Side-chain preferences of a minibinder against a zinc ribbon-containing protein

The starting design was an 80-residue minibinder that lay with its strands and loops against a zinc ribbon-containing protein from Gammaproteobacteria, mostly near the C-terminal end of the target sequence. All structures and binding outcomes described here were computed, and none was measured.

Target sequence: MSDHDKQEGPAYDRFADKAKEFFAKSSEQSLSSLEKAIESAKEHLIKAGELSQQQAEHFKVFLRRDLEQAAKNVHHWGEVTSEQVKENLKPAKLQAGFLDLTAHLSHSASDLFNKLAEWADTTACYKTGQVTAPGVLRCRQCDKEMHFKKSGNIPPCPGCKATEFRRVS

Starting design: MKVEERLVDIGDGLRLKATFFYNFTEEGQNAVLVVLEQRKKGTDEYEEAGPDQYITEEEFEETVRYLRERRKEIRRELDQ

In silico complex, binder last:
């Protein structure tokens, strides 16, 4: 089985895209509306056969985690997005998935985005095997940073092989 | 899980160090982490010139091709 067939990154971005679609239909820009949109995205993709029940539940938890952390680190998030555009002279999927959702929230629901930042768990733990959105993870053991330009599954730290990280952007 | 390291010279005292993680999850997932390294002045030793970046194996091969073609383009522009 090819590496592409096993990657959860693209599926995670499709989940984020669907959540954005449902949220954009809401007349309210509240946390409750966002949570309902995420739940609807989960149910939709399970019914479509694109995600298993377990995978969709994990993605729901990871998306909320990643949105909160992205909102908390908005300055660094902006740099990652700009670098991603610069690195791709022909961005076919520019601002799709998680990045598109965060851009939408930051521009169209800024009060909600600020609330997400306030609610971000400073103890949020990222572990090898989980999927994560674009951004920067730092190894809790050796402080080595890993930059994710695309969503993907978290490998062990390349320096020390530890499996626990925190998001720094 | 298997771990493999590759070093790719890109010129001007710079190289890419790629760490491949094979089958690091029970689902059999792979990853590549690349770091740009710069040679320390007057030595054969390299140091990291930035943090590790997560990419796919396919993206690594594309990155190497891009850097090699980009250097050819720069040299052609300087020769004009």
């Amino acid at each position: 089985m090819s590496d592409h067939d096993k990657q959860e990154g693209p599926a995670y971005d499709r989940f984020a895209d669907k959540a954005k679609e449902f949220f954009a239909k809401s007349s309210e820009q509240s946390l409750s509306s966002l949570e309902k949109a995420i739940e609807s995205a989960k149910e939709h993709l399970i019914k479509a056969g694109e995600l298993s029940q377990q995978q969709a539940e994990h993605f729901k938890v990871f998306l909320r985690r990643d949105l909160e952390q992205a909102a908390k680190n908005v300055h660094h998030w902006g740099e990652v997005t700009s670098e991603q555009v610069k690195e791709n002279l022909k961005p076919a999927k520019l601002q799709a998935g998680f990045l598109d959702l965060t851009a939408h929230l930051s521009h169209s629901a800024s009060d909600l985005f600020n609330k997400l930042a306030e609610w971000a768990d400073t103890t949020a733990c990222y572990k090898t095997g989980q999927v994560t959105a674009p951004g920067v993870l730092r190894c809790r053991q050796c402080d080595k940073e890993m930059h994710f330009k695309k969503s993907g599954n978290i490998p062990p730290c390349p320096g020390c092989k530890a499996t626990e990280f925190r998001r720094v952007s | 899980m298997k771990v493999e390291e590759r070093l790719v010279d890109i010129g001007d005292g710079l190289r890419l160090k790629a760490t491949f993680f094979y089958n690091f999850t029970e689902e059999g997932q792979n990853a590549v982490l690349v770091v740009l390294e710069q040679r320390k002045k007057g030595t054969d030793e390299y140091e990291e010139a930035g943090p590790d970046q997560y990419i796919t194996e396919e993206e690594f091969e594309e990155t190497v091709r891009y850097l090699r073609e980009r250097r050819k383009e720069i040299r052609r522009e300087l020769d004009q």

The binder's Phe21, Phe24, Ala31, Leu33 and Tyr54 gathered around Pro155, in a proline-rich loop of the target. Alongside, binder Asp52 and Tyr54 made backbone hydrogen bonds to the target strand carrying His147. Binder Glu48 and Asp52 formed salt bridges with target Lys144, as did binder Glu59 with target Lys150. Each candidate was made by mutating the incumbent, the best binder design up to that point, and was compared with it.

The first candidate, F21E+F24L, changed two rings on the target's proline-rich loop: Phe21 touched Pro155, Pro156, Pro158 and Lys161, while Phe24 covered Thr128 and Asn153 through Pro156. The pair was predicted to be strongly deleterious, and no reliable pose emerged. Lost aromatic packing and a charge beside the prolines were both plausible causes.

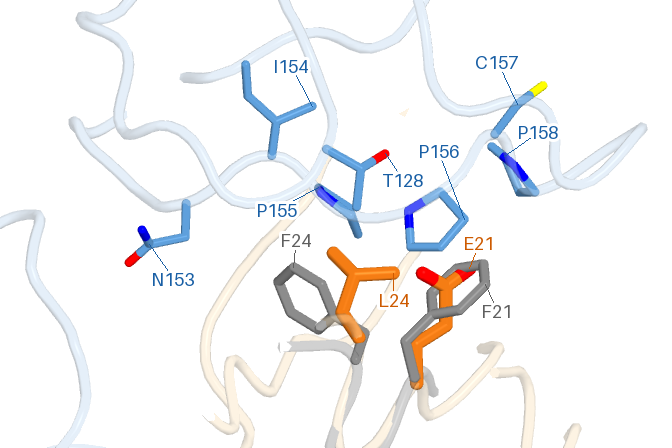
F21E+F24L overlaid on the earlier pose near target Thr128 and Asn153 through Pro158, with old side chains in gray, new ones in orange and target residues in blue. These views use one predicted model apiece and draw its polar contacts as dashes; the description keeps to bonds found in a majority of the models.

In A31F+P51R, the binder residues replaced had rested on target Pro155 and His147, respectively. The modelled interaction got much weaker, and the binder could not be placed with confidence. A phenyl ring may have been too large for the alanine's space, though the arginine could also have contributed.

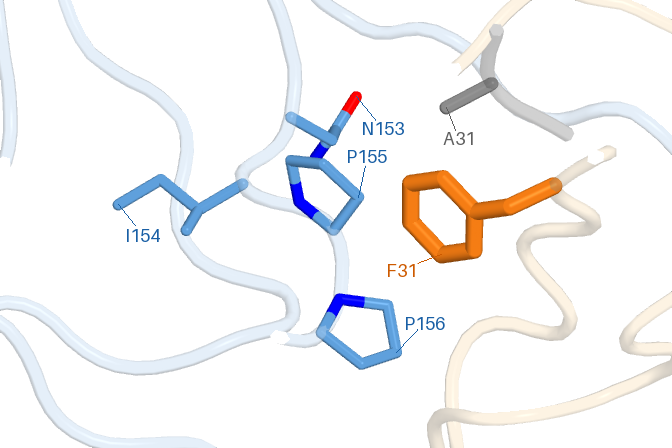
A31F beside target Asn153, Ile154, Pro155 and Pro156.

A31L changed only the alanine against target Pro155. It was predicted to diminish binding sharply, leaving no dependable pose. Probably the proline sat so close to the binder's strand that a methyl group fitted and a leucine did not.

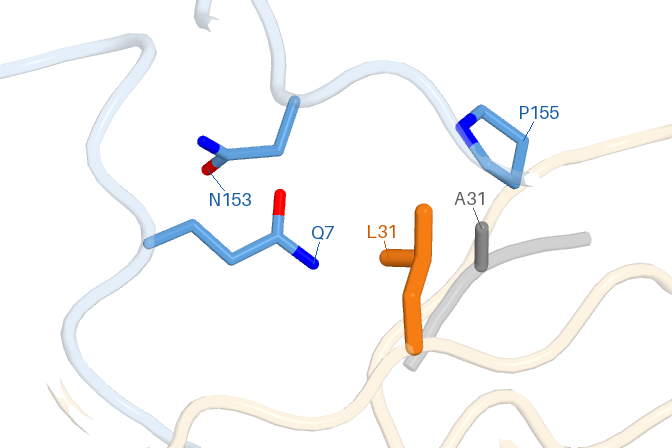
A31L with target Gln7, Asn153 and Pro155.

Next came Y22P+D52N. Binder Tyr22 had no persistent target contact, whereas Asp52 paired with target Lys144, touched Pro158 and bonded to the backbone of Glu145 and His147. The predicted effect was strongly negative, and the binding geometry was uncertain. Proline could have disrupted the binder's strand, and asparagine gave up a salt bridge; either might have sufficed.

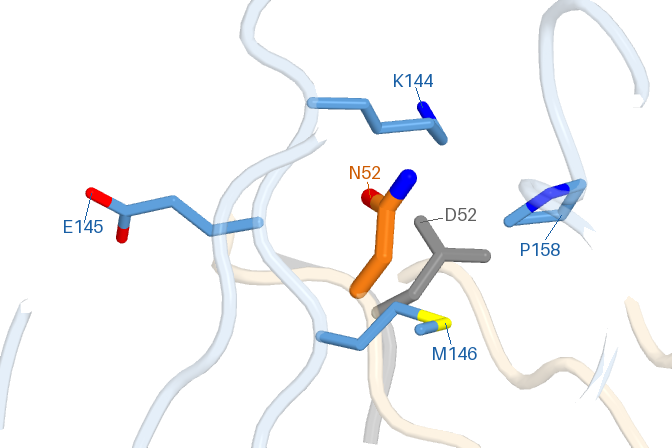
D52N overlaid on the earlier pose, with target Lys144, Glu145, Met146 and Pro158.

F24Y+E58K added a hydroxyl to the ring covering target Thr128 and Asn153 through Pro156, and reversed a helix charge that had no regular target partner. This candidate was expected to be a far weaker binder. With no trustworthy pose, the possible cost of burying a hydroxyl could not be separated from that of the charge reversal.

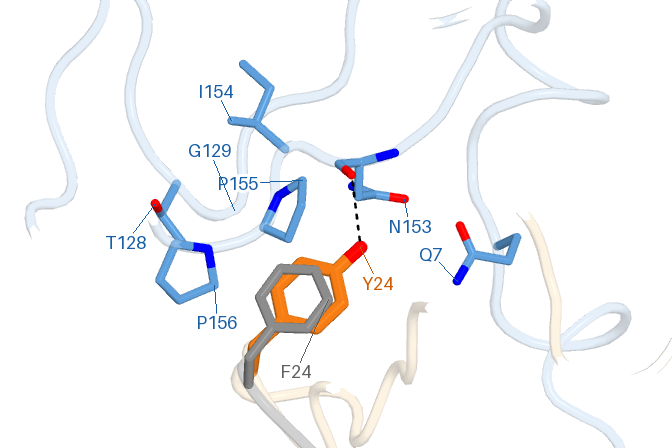
F24Y among target Thr128, Gly129 and Asn153 through Pro156.

V3D altered a valine in the binder's first strand that made no lasting contact with the target. The mutation was predicted to be highly deleterious, and no convincing complex formed. Contacts did not explain this, but aspartate suits strands much less than valine does and may have unsettled the fold.

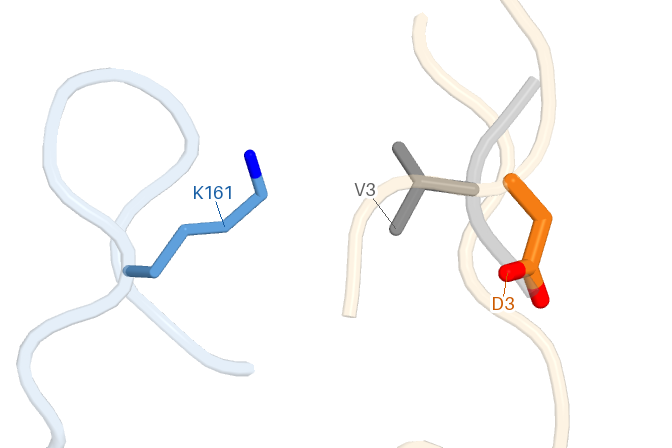
V3D overlaid on the earlier pose near target Lys161.

F24W+Q29Y enlarged the ring on the target's proline-rich loop and replaced a glutamine that hydrogen-bonded to target Asn153 and the backbone of Lys6. The modelled interaction became far weaker, with no well-defined placement. Crowding by the indole or loss of the glutamine's bonds could have been responsible. The starting design remained the incumbent.

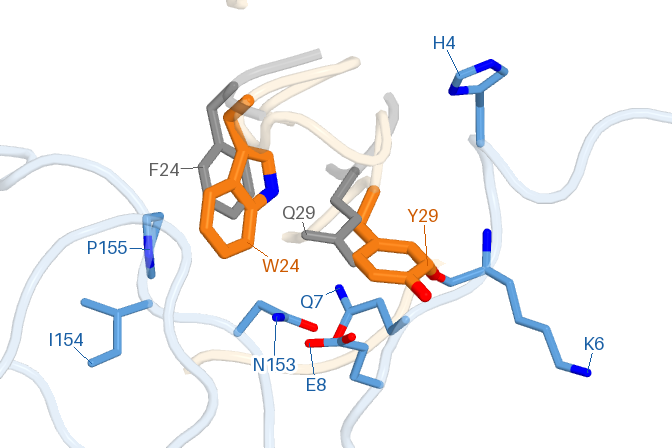
F24W+Q29Y with target Lys6, Gln7, Asn153 and Pro155.

L33V shortened a strand residue lying against target Met146, Pro155 and Pro158. It was predicted to boost binding greatly, and this candidate became the incumbent. Val33 kept all three partners, while binder Leu36 gained target Asn88 and binder Gln53 gained target Leu89 and Lys149. The compact, beta-branched valine may have stabilized the strand and let the surfaces settle together.

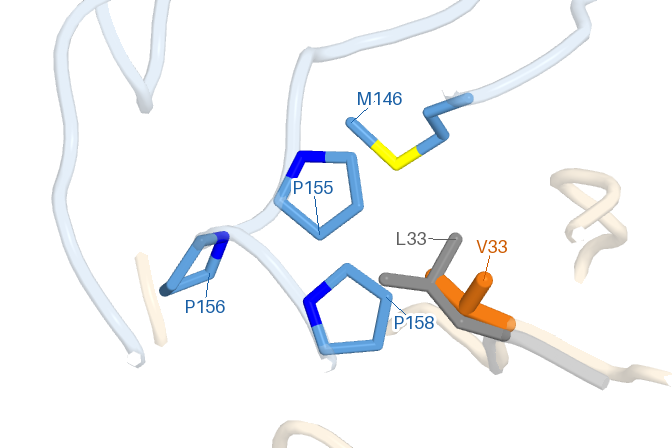
L33V against target Met146, Pro155, Pro156 and Pro158.

On the Val33 background, Y54W+T56W introduced two tryptophans. Binder Tyr54 had hydrogen-bonded to target Gln7 and the His147 backbone and touched Phe148, Lys150, Gly152 and Pro155; Thr56 only grazed Gln7 and Lys150. The pair was predicted to be about neutral and was not kept. Trp54 retained the packing and the His147 bond, trading Gln7 for the backbone of target Asn153, and Trp56 lay against target His4, Gln7, Pro10 and Lys150. Losses elsewhere, including binder Thr25 on target Gly129, may have offset the added surface.

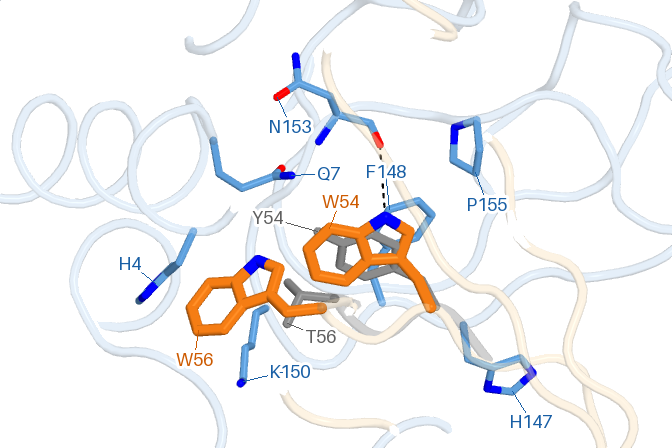
Y54W+T56W with target His4, Gln7, His147, Phe148, Lys150, Asn153 and Pro155.

L36D replaced the strand leucine that touched target Asn88. Its predicted effect was large and negative. Asp36 found no stable partner, the pose shifted, and the binder lost Asp52's packing on target Lys144, Gln53's on Leu89 and Tyr54's bond to Gln7. As at position 3, aspartate in place of a hydrophobic strand residue may have disturbed the scaffold.

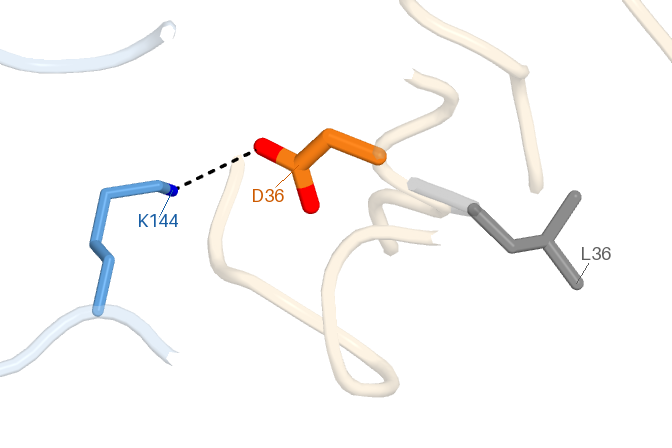
L36D near target Lys144, with the old binder overlaid on the new pose.

R70Y changed a helix arginine that just brushed target Glu87. The result was expected to be a weaker binder. Tyr70 did not engage the target, and contacts made by binder Leu36 and Gln53 with target Asn88, Leu89 and Lys149 disappeared. The effect seemed indirect, and its cause was unclear.

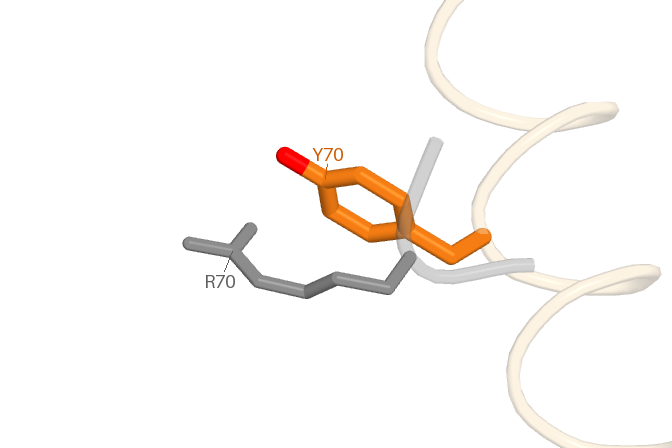
R70Y with the old binder overlaid on the new pose and no target residue near enough to draw.

F24L by itself removed the ring spanning target Thr128 and Asn153 through Pro156. The modelled interaction got weaker. Leu24 reached only Asn153 and Pro155, and the pose moved: binder Phe21 lost target Pro158 and Lys161, while binder Gln29 shifted its packing from target Lys6 to Glu8. Leucine apparently could not reproduce the broad, flat cover of phenylalanine.

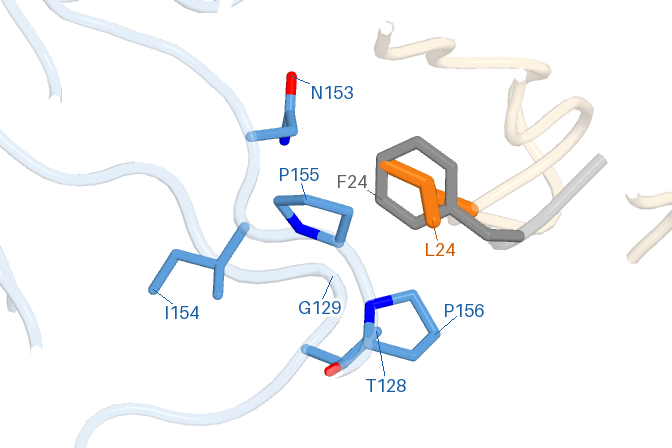
F24L beside target Thr128, Gly129 and Asn153 through Pro156.

F21Y+Y54V altered the ring on the target's prolines and Lys161, together with the tyrosine that bonded to target Gln7 and His147 and touched Phe148, Lys150, Gly152 and Pro155. The combination was predicted to diminish binding. Tyr21 gained hydrogen bonds to the backbone of target Pro156 and Cys157 but left Pro158 and Lys161. Val54 kept the His147 backbone bond and touched target Met146, Phe148 and Pro155, without reaching Gln7, Lys150 or Gly152. These losses may have outweighed the new bonds, though neither mutation was tested alone.

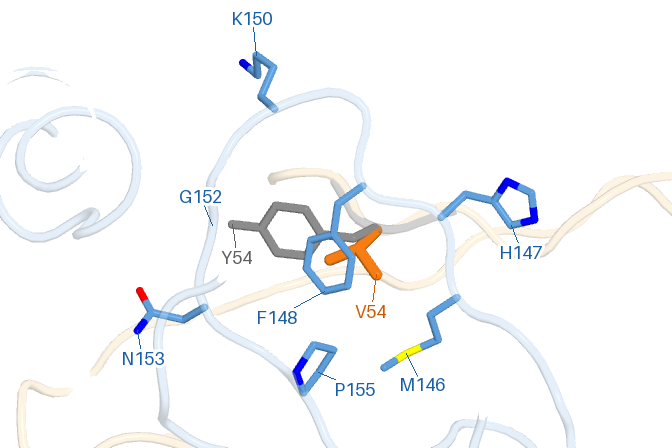
Y54V with target Met146, His147, Phe148, Lys150, Gly152 and Pro155.

A31L was then made with Val33 present, again replacing the methyl group on target Pro155. It was predicted to be severely deleterious, and the pose was unresolved. Shortening the nearby residue had apparently made no room for leucine here.

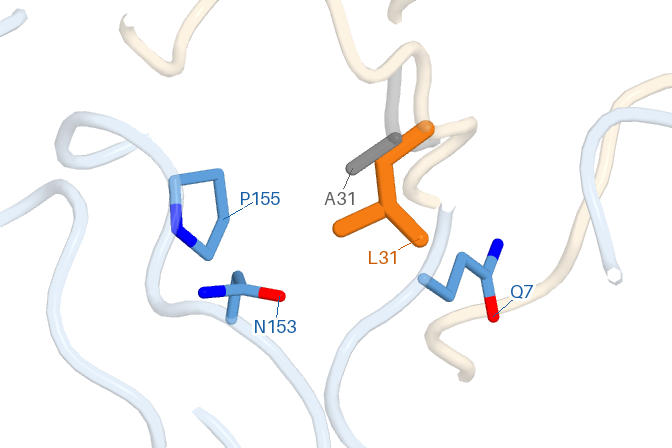
A31L in the Val33 design, with target Gln7, Asn153 and Pro155.

E59N+L67F changed two binder helix residues: Glu59 formed a salt bridge with target Lys150, and Leu67 leaned on target Asn88 and Leu89. The pair was predicted to be beneficial, and both mutations were kept. Asn59 only skimmed Lys150, Phe67 had no consistent target contact, and binder Thr25, Val33 and Leu36 lost their contacts with target Gly129, Pro155 and Asn88, respectively. These changes did not explain the gain, and neither mutation could be credited separately.

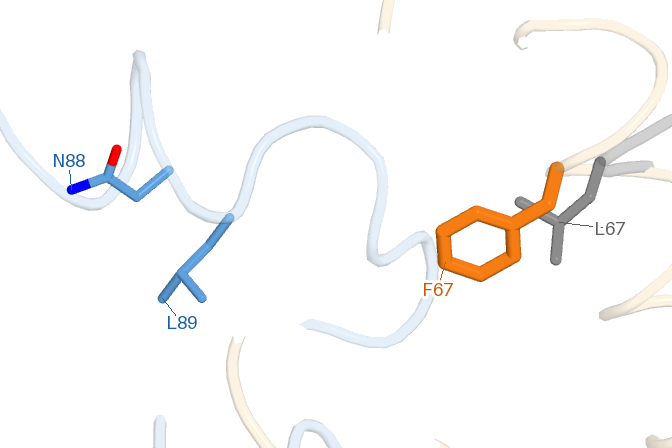
L67F near target Asn88 and Leu89.

The best design overall was therefore L33V+E59N+L67F, which had a confidently modelled interface and was expected to be a much stronger binder than the start.

Final design: MKVEERLVDIGDGLRLKATFFYNFTEEGQNAVVVVLEQRKKGTDEYEEAGPDQYITEENFEETVRYFRERRKEIRRELDQ

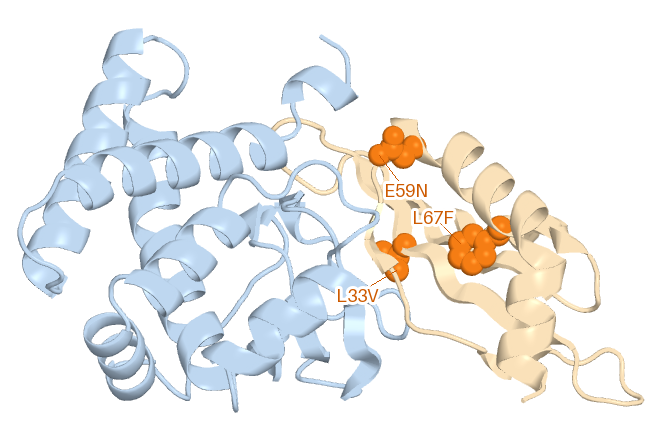
The whole final complex, with the target in pale blue, the binder in pale orange and the side chains of L33V+E59N+L67F as orange spheres.

The predictions favored a closely fitted hydrophobic surface around target Pro155, Pro156 and Pro158. On the binder, that meant phenylalanine at 21 and 24, a small alanine at 31, and valine over leucine at 33, although position 21 was never varied alone. Position 54 accommodated a large aromatic, with tyrosine retained and tryptophan tolerated alongside Trp56. Around this core, the best design kept backbone bonds from Asp52 and Tyr54 to target His147, acidic side chains at 48 and 52 for target Lys144, and Gln29's hydrogen bonds to target Lys6 and Asn153. The salt bridge to target Lys150 and the packing on Asn88 and Leu89 appeared dispensable.

The predictions disfavored bulk at binder position 31, leucine at 24, tyrosine at 70, and aspartate in place of the hydrophobic strand residues at 3 and 36. Larger rings at 24 also fared poorly, though only tested with other mutations. Overall, they seemed to reward a snug fit on the proline-rich loop and well-supported binder strands more than added contacts.